# Antibody mutations against ER membrane protein complex subunit 2

The target is ER membrane protein complex subunit 2 from Schizophora, possibly a single domain of it.

Target sequence: MCALYFRKWREDNERRSNDVINLWEAVFEDKVIKTGNEKNLILEQVIVAALDTARLDIAEKCIKQLSSEFPGSLRVMKFKAMQLETMERYNDAVEVLDAIIAKNENNAAPRRRKVVILLARGRRIEAIKELNEYLKKFMSDQKAWIEL

Starting antibody Fv: VH: DVQLQESGPSLVKPSQTLSLTCSVTGDSVTSNSWSWIRKFPGNRLEYMGYVISSGSTYYNPSLKSRISITRDTSKNQYYLDLNSVTTEDTATYYCANIFNGYWGQGTLVTVSA VL: DIVLTQSPATLSVTPGNSVSLSCRASQSVVGFLHWYQQKSHESPRLLIKYADTLVSGIPSRFSGSGSGTDFTLSINSVETEDFGMYFCQQDFQEPLTFGGGTKLEIK

A model of the two together, with the target as the first chain:
């Protein structure tokens, strides 16, 4: 029953970070394993919500749970980078994003996230360099051109 | 290039505070994460803590409330204070940006009566 | 705390031969495992980051592999400058921890 709320919010593109966290804490944390096929999707949704609401305790617990099931996962590394960004460890987050890029150069999301972090830090020259590298590989991404 | 250099006393008496300075060149002390690590006799390394760009700190729970890491942006330095030392705190102390692999040369601090 | 157990404690090798050093974590660190070299009277030198990514300037005879709990540093055709201590280090979970080290020495 509670899993239907997570699914509905996901399918309707509704972040609802506070609602996700409230539902997770109130009822669902101890029962997520019983959701079967949706367990990992719900864990990922909770991680994003926890980071949005600065609940690093929840994010770390969920990331650790995913790491036990997927010990070599670039997806888990991505969530670690997001956690580091939320902790204001920006250079450390960039290092993890670079490691993800080195392992799968065809993944556009880590490169875009790197640019966002650099711009937010006022590192404009470095952000432009990174955006140019991104565009060499993914020329058709018109959203990246707007960021320049 | 980033360079780190530790400075401070080589001998400290038990119960006193160990105070070390790290001088950073080639990068700003406010633009990165800066750490203290120590190496005990017998080659055991212990991560002590760090300070990030915002000034927030993290300390290894094994050091509890004995540790303090601070910085001086005008001198581009950051500091270690370790209170109430014992002979078990005898070690080589390094300042580092461990995530990028930059380390100082290390300074041996002996705690002895 | 995540304990990193390195084996063997000492490894004797004739230059030109290849070796593998082991690091085992007490729980998964995913790919957040890094390798350092430390020679006598020197600072630690980062060799491999994120399990298998060679640091710029490090000779290609060094390589890393593994994920989760079991990691390996390999040195193909050991050279005389490679002798010294090797440490693994994890930064998946605080506190950051180091392995006990493997001493690589000339046979």
């Amino acid at each position: 029953m509670c899993a239907l709320y997570f699914r509905k919010w996901r399918e309707d593109n509704e972040r609802r970070s506070n609602d996700v966290i409230n539902l997770w804490e109130a009822v669902f944390e101890d029962k997520v394993i019983k959701t079967g096929n949706e367990k990992n999707l719900i864990l990922e949704q909770v991680i994003v919500a926890a980071l949005d609401t600065a609940r690093l305790d929840i994010a770390e617990k969920c990331i650790k749970q995913l790491s036990s099931e997927f010990p070599g996962s670039l997806r888990v590394m991505k969530f670690k980078a997001m956690q580091l960004e939320t902790m204001e460890r920006y250079n450390d987050a960039v290092e993890v994003l670079d490691a993800i890029i080195a392992k799968n150069e065809n993944n556009a999301a880590p490169r875009r996230r790197k640019v966002v972090i650099l711009l937010a830090r006022g590192r404009r020259i470095e952000a432009i360099k990174e955006l140019n590298e991104y565009l060499k590989k993914f020329m058709s991404d018109q959203k990246a051109w707007i960021e320049l | 290039d980033v360079q780190l250099q530790e400075s401070g006393p080589s001998l400290v008496k038990p119960s006193q505070t160990l105070s070390l300075t790290c001088s950073v060149t080639g990068d700003s002390v406010t633009s990165n994460s800066w750490s203290w690590i120590r190496k005990f006799p017998g080659n055991r390394l212990e991560y002590m803590g760090y300070v990030i760009s915002s000034g927030s700190t993290y300390y290894n729970p094994s050091l509890k409330s004995r540790i303090s890491i601070t910085r001086d942006t005008s001198k581009n330095q950051y500091y270690l204070d370790l209170n109430s030392v014992t002979t078990e705190d005898t070690a080589t102390y390094y300042c580092a940006n461990i995530f990028n692999g930059y380390w100082g040369q290390g300074t041996l601090v002996t705690v002895s009566a | 705390d995540i304990v990193l157990t390195q084996s063997p404690a000492t490894l004797s090798v004739t230059p030109g031969n290849s070796v593998s050093l082991s690091c085992r974590a007490s729980q998964s660190v995913v790919g957040f495992l890094h390798w350092y070299q430390q020679k006598s009277h020197e600072s630690p030198r980062l060799l491999i980051k994120y399990a298998d990514t060679l640091v710029s300037g490090i000779p290609s005879r060094f390589s890393g592999s593994g994920s989760g709990t079991d990691f390996t540093l390999s040195i193909n055709s050991v050279e005389t400058e490679d002798f010294g201590m090797y440490f693994c280090q994890q930064d998946f979970q605080e506190p950051l921890t180091f392995g006990g080290g493997t001493k690589l020495e000339i046979k």

All structures and binding effects here are inferred by computation, and none has been measured.

## Around target residues R89 and S67

Q: Antibody residues carry H: (heavy) or L: (light), numbered sequentially along each chain, while target residues have no prefix. H:S33, in CDR-H1, hydrogen-bonds to D92. Is H:S33K predicted to gain or lose affinity relative to the starting design?

A: It gains predicted affinity and becomes the reference, the best design so far. The lysine packs against D92 and forms a salt bridge with it, which probably outweighs the nearby positive charge of R89. H:F99 also trades its contact with R89 for one with E95.

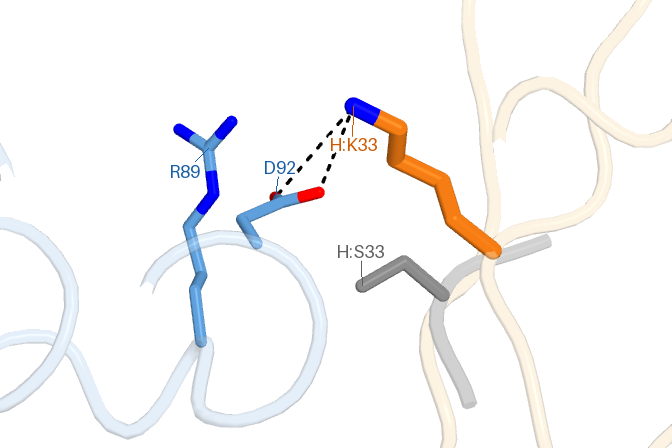
H:S33K beside R89 and D92, with the old side chain gray, the new one orange and target residues blue. In every panel, a dashed line is a polar contact in that particular model; only those that persist from model to model count as bonds in the text.

Q: L:S28, in CDR-L1, rests against S67 and hydrogen-bonds to its backbone. Is L:S28F predicted to be deleterious to binding?

A: Yes, severely, and the reference stays. The mutant cannot be placed on the target with confidence. Phenylalanine lacks the hydrogen-bonding hydroxyl and may be too bulky here.

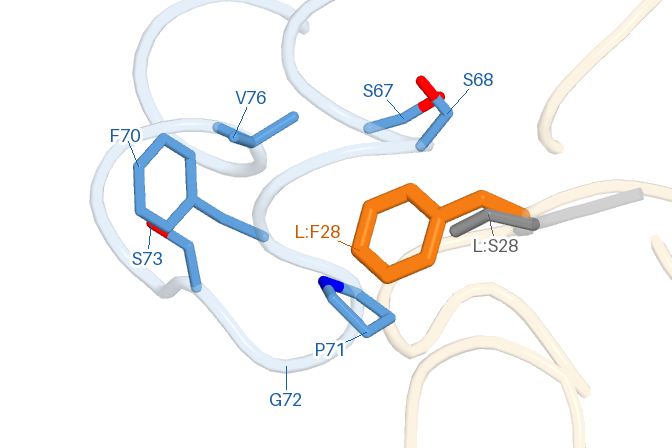
L:S28F laid onto the reference pose, near S67, S68 and P71.

Q: H:Y50, in CDR-H2, hydrogen-bonds to R89. Is H:Y50L predicted to bind better than the reference, worse, or the same?

A: Worse, so it is dropped. Leucine hardly reaches R89. H:K33 is no longer close to R89, H:F99 loses E95, and L:Y50 loses its backbone hydrogen bond to K103. The tyrosine may therefore help seat the wider interface.

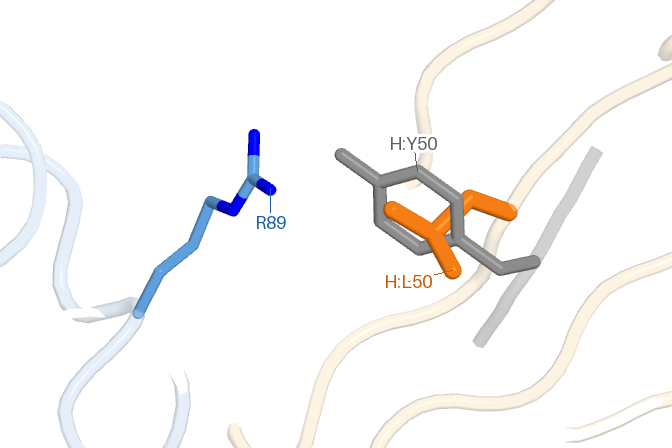
H:Y50L beside R89.

## The light chain along the S67 helix

Q: L:V30, in CDR-L1, packs against S67 and V76. Does L:V30D gain or lose predicted affinity?

A: It loses a great deal and is discarded. No reliable binding pose emerges. A carboxylate is costly to strip of water, and a nonpolar neighbor such as V76 probably offers little in return.

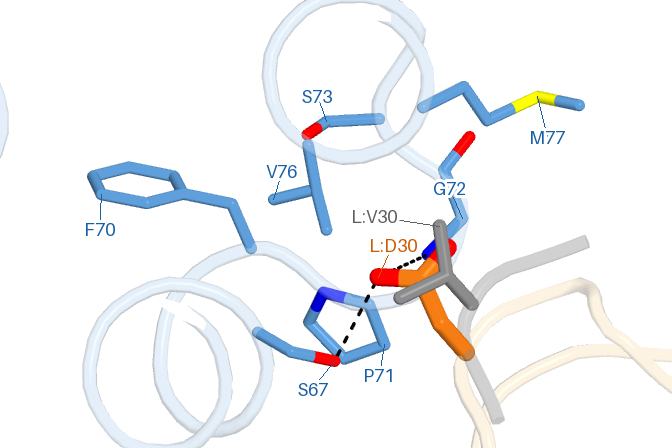
L:V30D near S67, V76 and M77.

Q: L:S28 hydrogen-bonds to the S67 backbone. L:F92, in CDR-L3, packs against I63, S67 and K80, and makes a backbone hydrogen bond with K80. Is L:S28N/L:F92Y deleterious to modelled binding?

A: Yes, strongly, and neither mutation is kept. The pose is too uncertain to read contacts from. Both side chains grow and might crowd the helix, but this mutant alone cannot separate their effects.

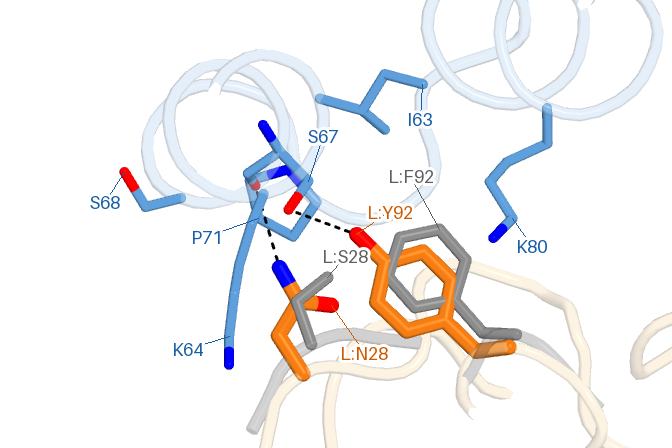
L:S28N/L:F92Y near I63, S67, P71 and K80.

Q: L:S28A replaces the same serine at the S67 backbone. Is it expected to bind better, worse, or the same?

A: Worse, though less so than with phenylalanine, and the reference stands. Alanine packs against S67 and P71 but cannot make the side-chain hydrogen bond. This suggests that the hydroxyl matters as well as small size.

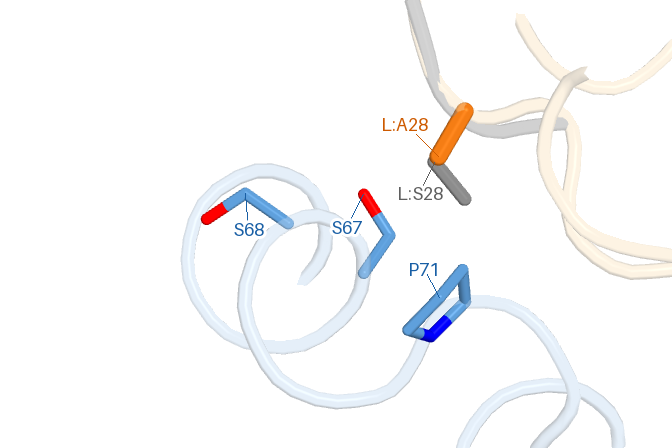
L:S28A near S67, S68 and P71.

Q: L:F92 lies against I63, S67 and K80. Does L:F92Y alone gain or lose predicted affinity?

A: It loses heavily and is set aside. Again there is no trustworthy pose. The added hydroxyl may lack room or a polar partner. This mutation is enough to account for the double mutant's loss, leaving the effect of L:S28N unknown.

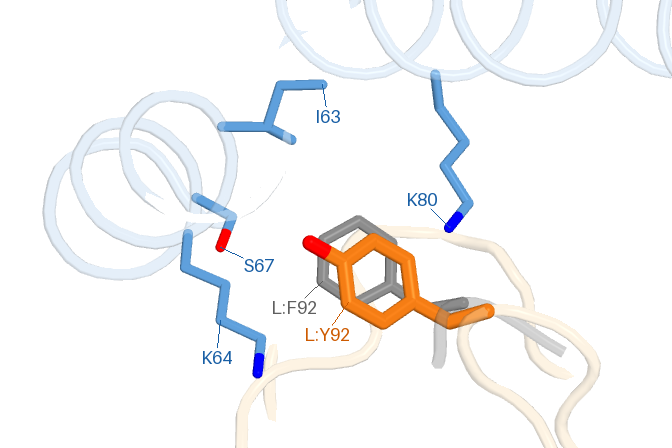
L:F92Y near I63, K64, S67 and K80.

## The acidic patch at D92 and E95

Q: H:K33 packs against D92 and forms a salt bridge with it, close to R89. Is H:K33D predicted to be deleterious?

A: Yes, very much so, and the lysine stays. The antibody no longer finds a dependable pose. Aspartate probably turns attraction to D92 into repulsion, which the nearby R89 apparently cannot offset.

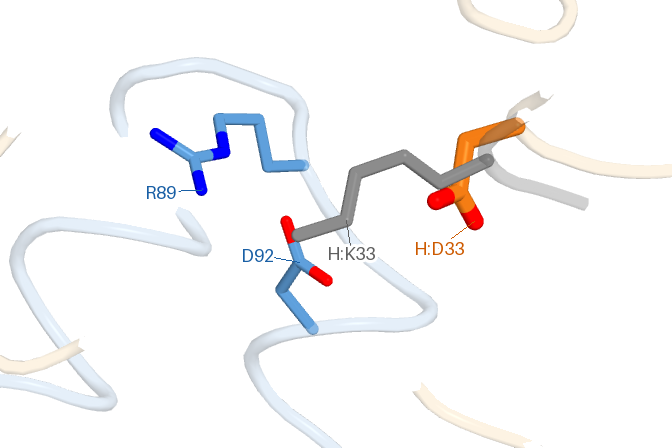
H:K33D laid onto the reference pose, beside R89 and D92.

Q: H:F99, in CDR-H3, packs against D92 and E95. Is H:F99V better, worse, or the same for predicted binding?

A: Better, and the reference now carries H:S33K/H:F99V. Valine keeps the contact with E95 but loses the one with D92, so the contacts do not explain the gain. A smaller side chain may simply sit more easily beside these carboxylates.

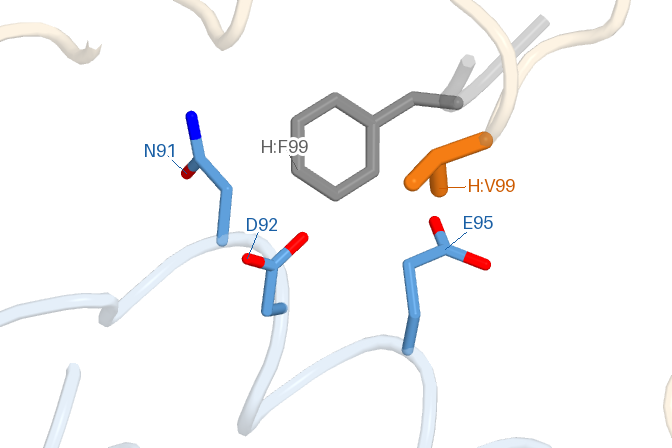
H:F99V near N91, D92 and E95.

## Loops facing K64, R89 and E95

Q: L:V30 packs against S67 and V76, while L:Q93, in CDR-L3, only grazes K64. Does L:V30N/L:Q93E gain or lose predicted affinity?

A: It loses affinity and is not carried forward. L:N30 still touches V76 but leaves S67, to which L:S28 gains a hydrogen bond. L:E93 packs against K64 and forms a salt bridge with it, but sits near the negative E60. Either poorer packing or that repulsion could be responsible.

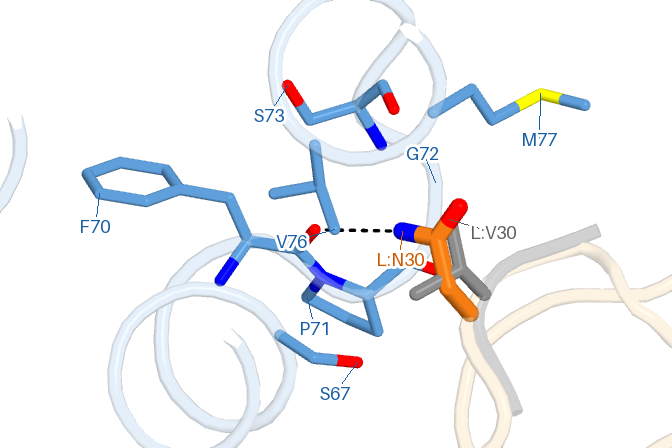
The L:V30N mutation near S67, V76 and M77.

Q: H:I52, in CDR-H2, packs against R89. Is H:I52S expected to be deleterious?

A: No, it is about neutral, and the reference is unchanged. Serine makes no lasting contact with the target. H:K33 also stops packing against D92, and H:Y50 loses its hydrogen bond to R89. These contacts seem individually dispensable, so the cost of H:Y50L probably involves more than that bond.

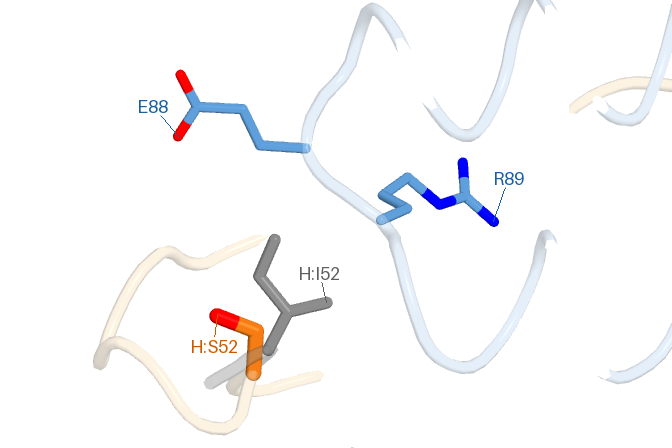
H:I52S beside E88 and R89.

Q: L:Q93 lightly brushes K64. Is L:Q93E alone predicted to be better, worse, or the same?

A: About the same, so glutamine stays. The new salt bridge with K64 may be cancelled by repulsion from E60. This points to L:V30N as the likely source of the double mutant's loss, consistent with a preference for a nonpolar residue there.

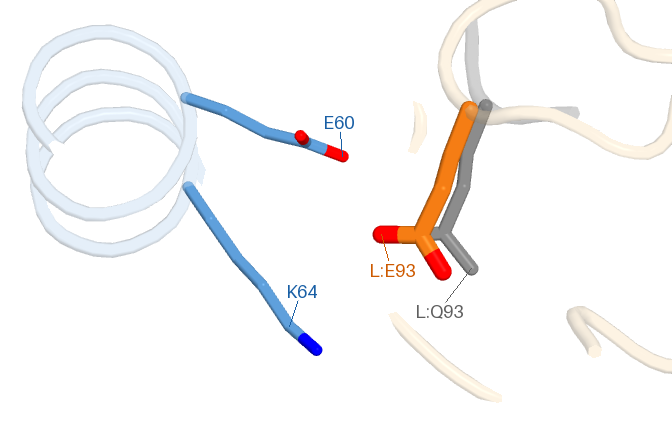
L:Q93E beside E60 and K64.

Q: H:K33 packs against D92 and pairs with its charge, near R89. H:N100, in CDR-H3, scarcely touches E95. Does H:K33T/H:N100R gain or lose predicted affinity?

A: It gains affinity and becomes the reference. H:T33 hydrogen-bonds to D92, and H:R100 forms a salt bridge with E95. H:N32 gains packing against N91, while L:F92 loses its packing against K80. Moving the positive charge may keep the acidic patch engaged while easing repulsion from R89. Neither mutation is tested alone, so the credit belongs to the pair.

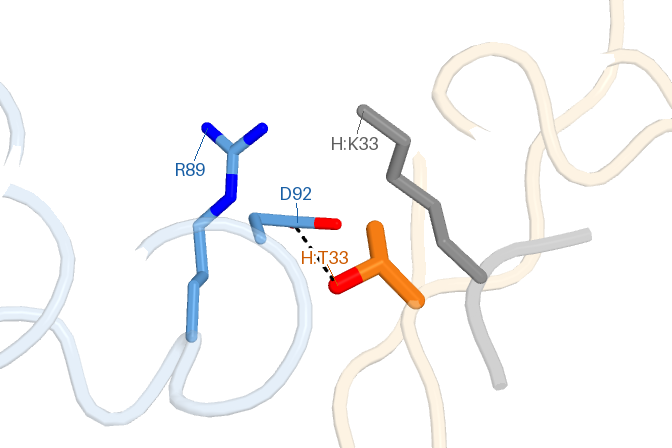
The H:K33T mutation beside R89 and D92.

Q: H:S53, in CDR-H2, has no consistent contact with the target. Is H:S53D deleterious to predicted binding?

A: No, it is roughly neutral and is not adopted. Aspartate forms a salt bridge with R121, but H:I52 loses its packing against R89. A salt bridge at the edge of the interface may be worth little when water competes for both charges.

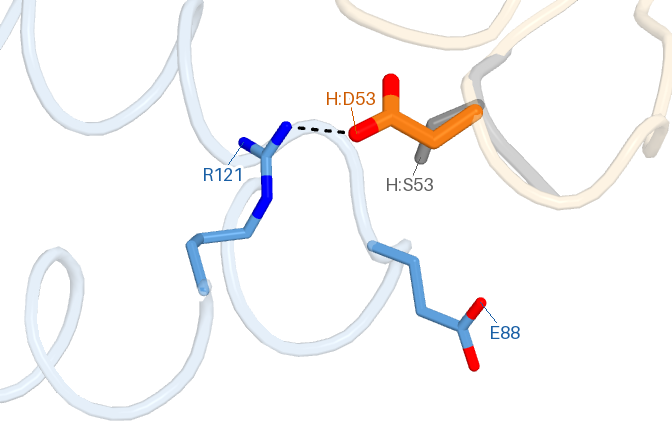
H:S53D near E88 and R121.

## What the target wants from a binder

The best design carries H:S33T/H:F99V/H:N100R, with the light chain unchanged. It is predicted to bind far better than the starting design, and its interface is modelled with confidence.

Final sequence: VH: DVQLQESGPSLVKPSQTLSLTCSVTGDSVTSNTWSWIRKFPGNRLEYMGYVISSGSTYYNPSLKSRISITRDTSKNQYYLDLNSVTTEDTATYYCANIVRGYWGQGTLVTVSA VL: DIVLTQSPATLSVTPGNSVSLSCRASQSVVGFLHWYQQKSHESPRLLIKYADTLVSGIPSRFSGSGSGTDFTLSINSVETEDFGMYFCQQDFQEPLTFGGGTKLEIK

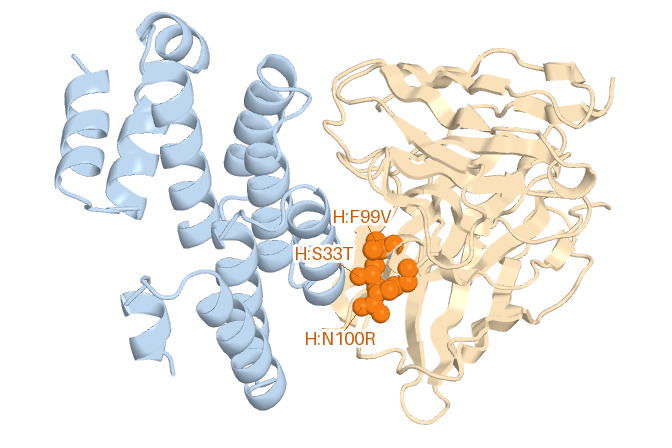
The final complex, with the target pale blue, the antibody pale orange and side chains that differ from the start as orange spheres.

On the light chain, the predictions favor a small hydroxyl side chain at L:S28 for the S67 backbone, a nonpolar one at L:V30, and phenylalanine at L:F92 against the I63–S67 helix. They disfavor phenylalanine or alanine at L:28, aspartate and probably asparagine at L:30, and tyrosine at L:92.

On the heavy chain, they favor a hydrogen-bond donor for D92 at H:33, valine over phenylalanine at H:99, and tyrosine over leucine at H:50, against R89. A positive charge facing the acidic patch also helps, in the best design H:R100 at E95 together with H:T33. Aspartate at H:33 is strongly disfavored.

Other modelled contacts are present in both the starting and final designs, though their worth is untested. L:F32 packs against M77, K80 and V96, and L:Y50 against E95, V96 and A99. H:S31 and H:N32 hydrogen-bond to N91, while L:K49, L:D52 and L:E94 pair with E95, K103 and R89, respectively.

H:52 tolerates serine, and extra salt bridges from H:53 or L:93 bring no predicted gain. Overall, the predictions favor preserving the light chain's fit around S67 and matching the charge of D92 and E95 with the heavy chain.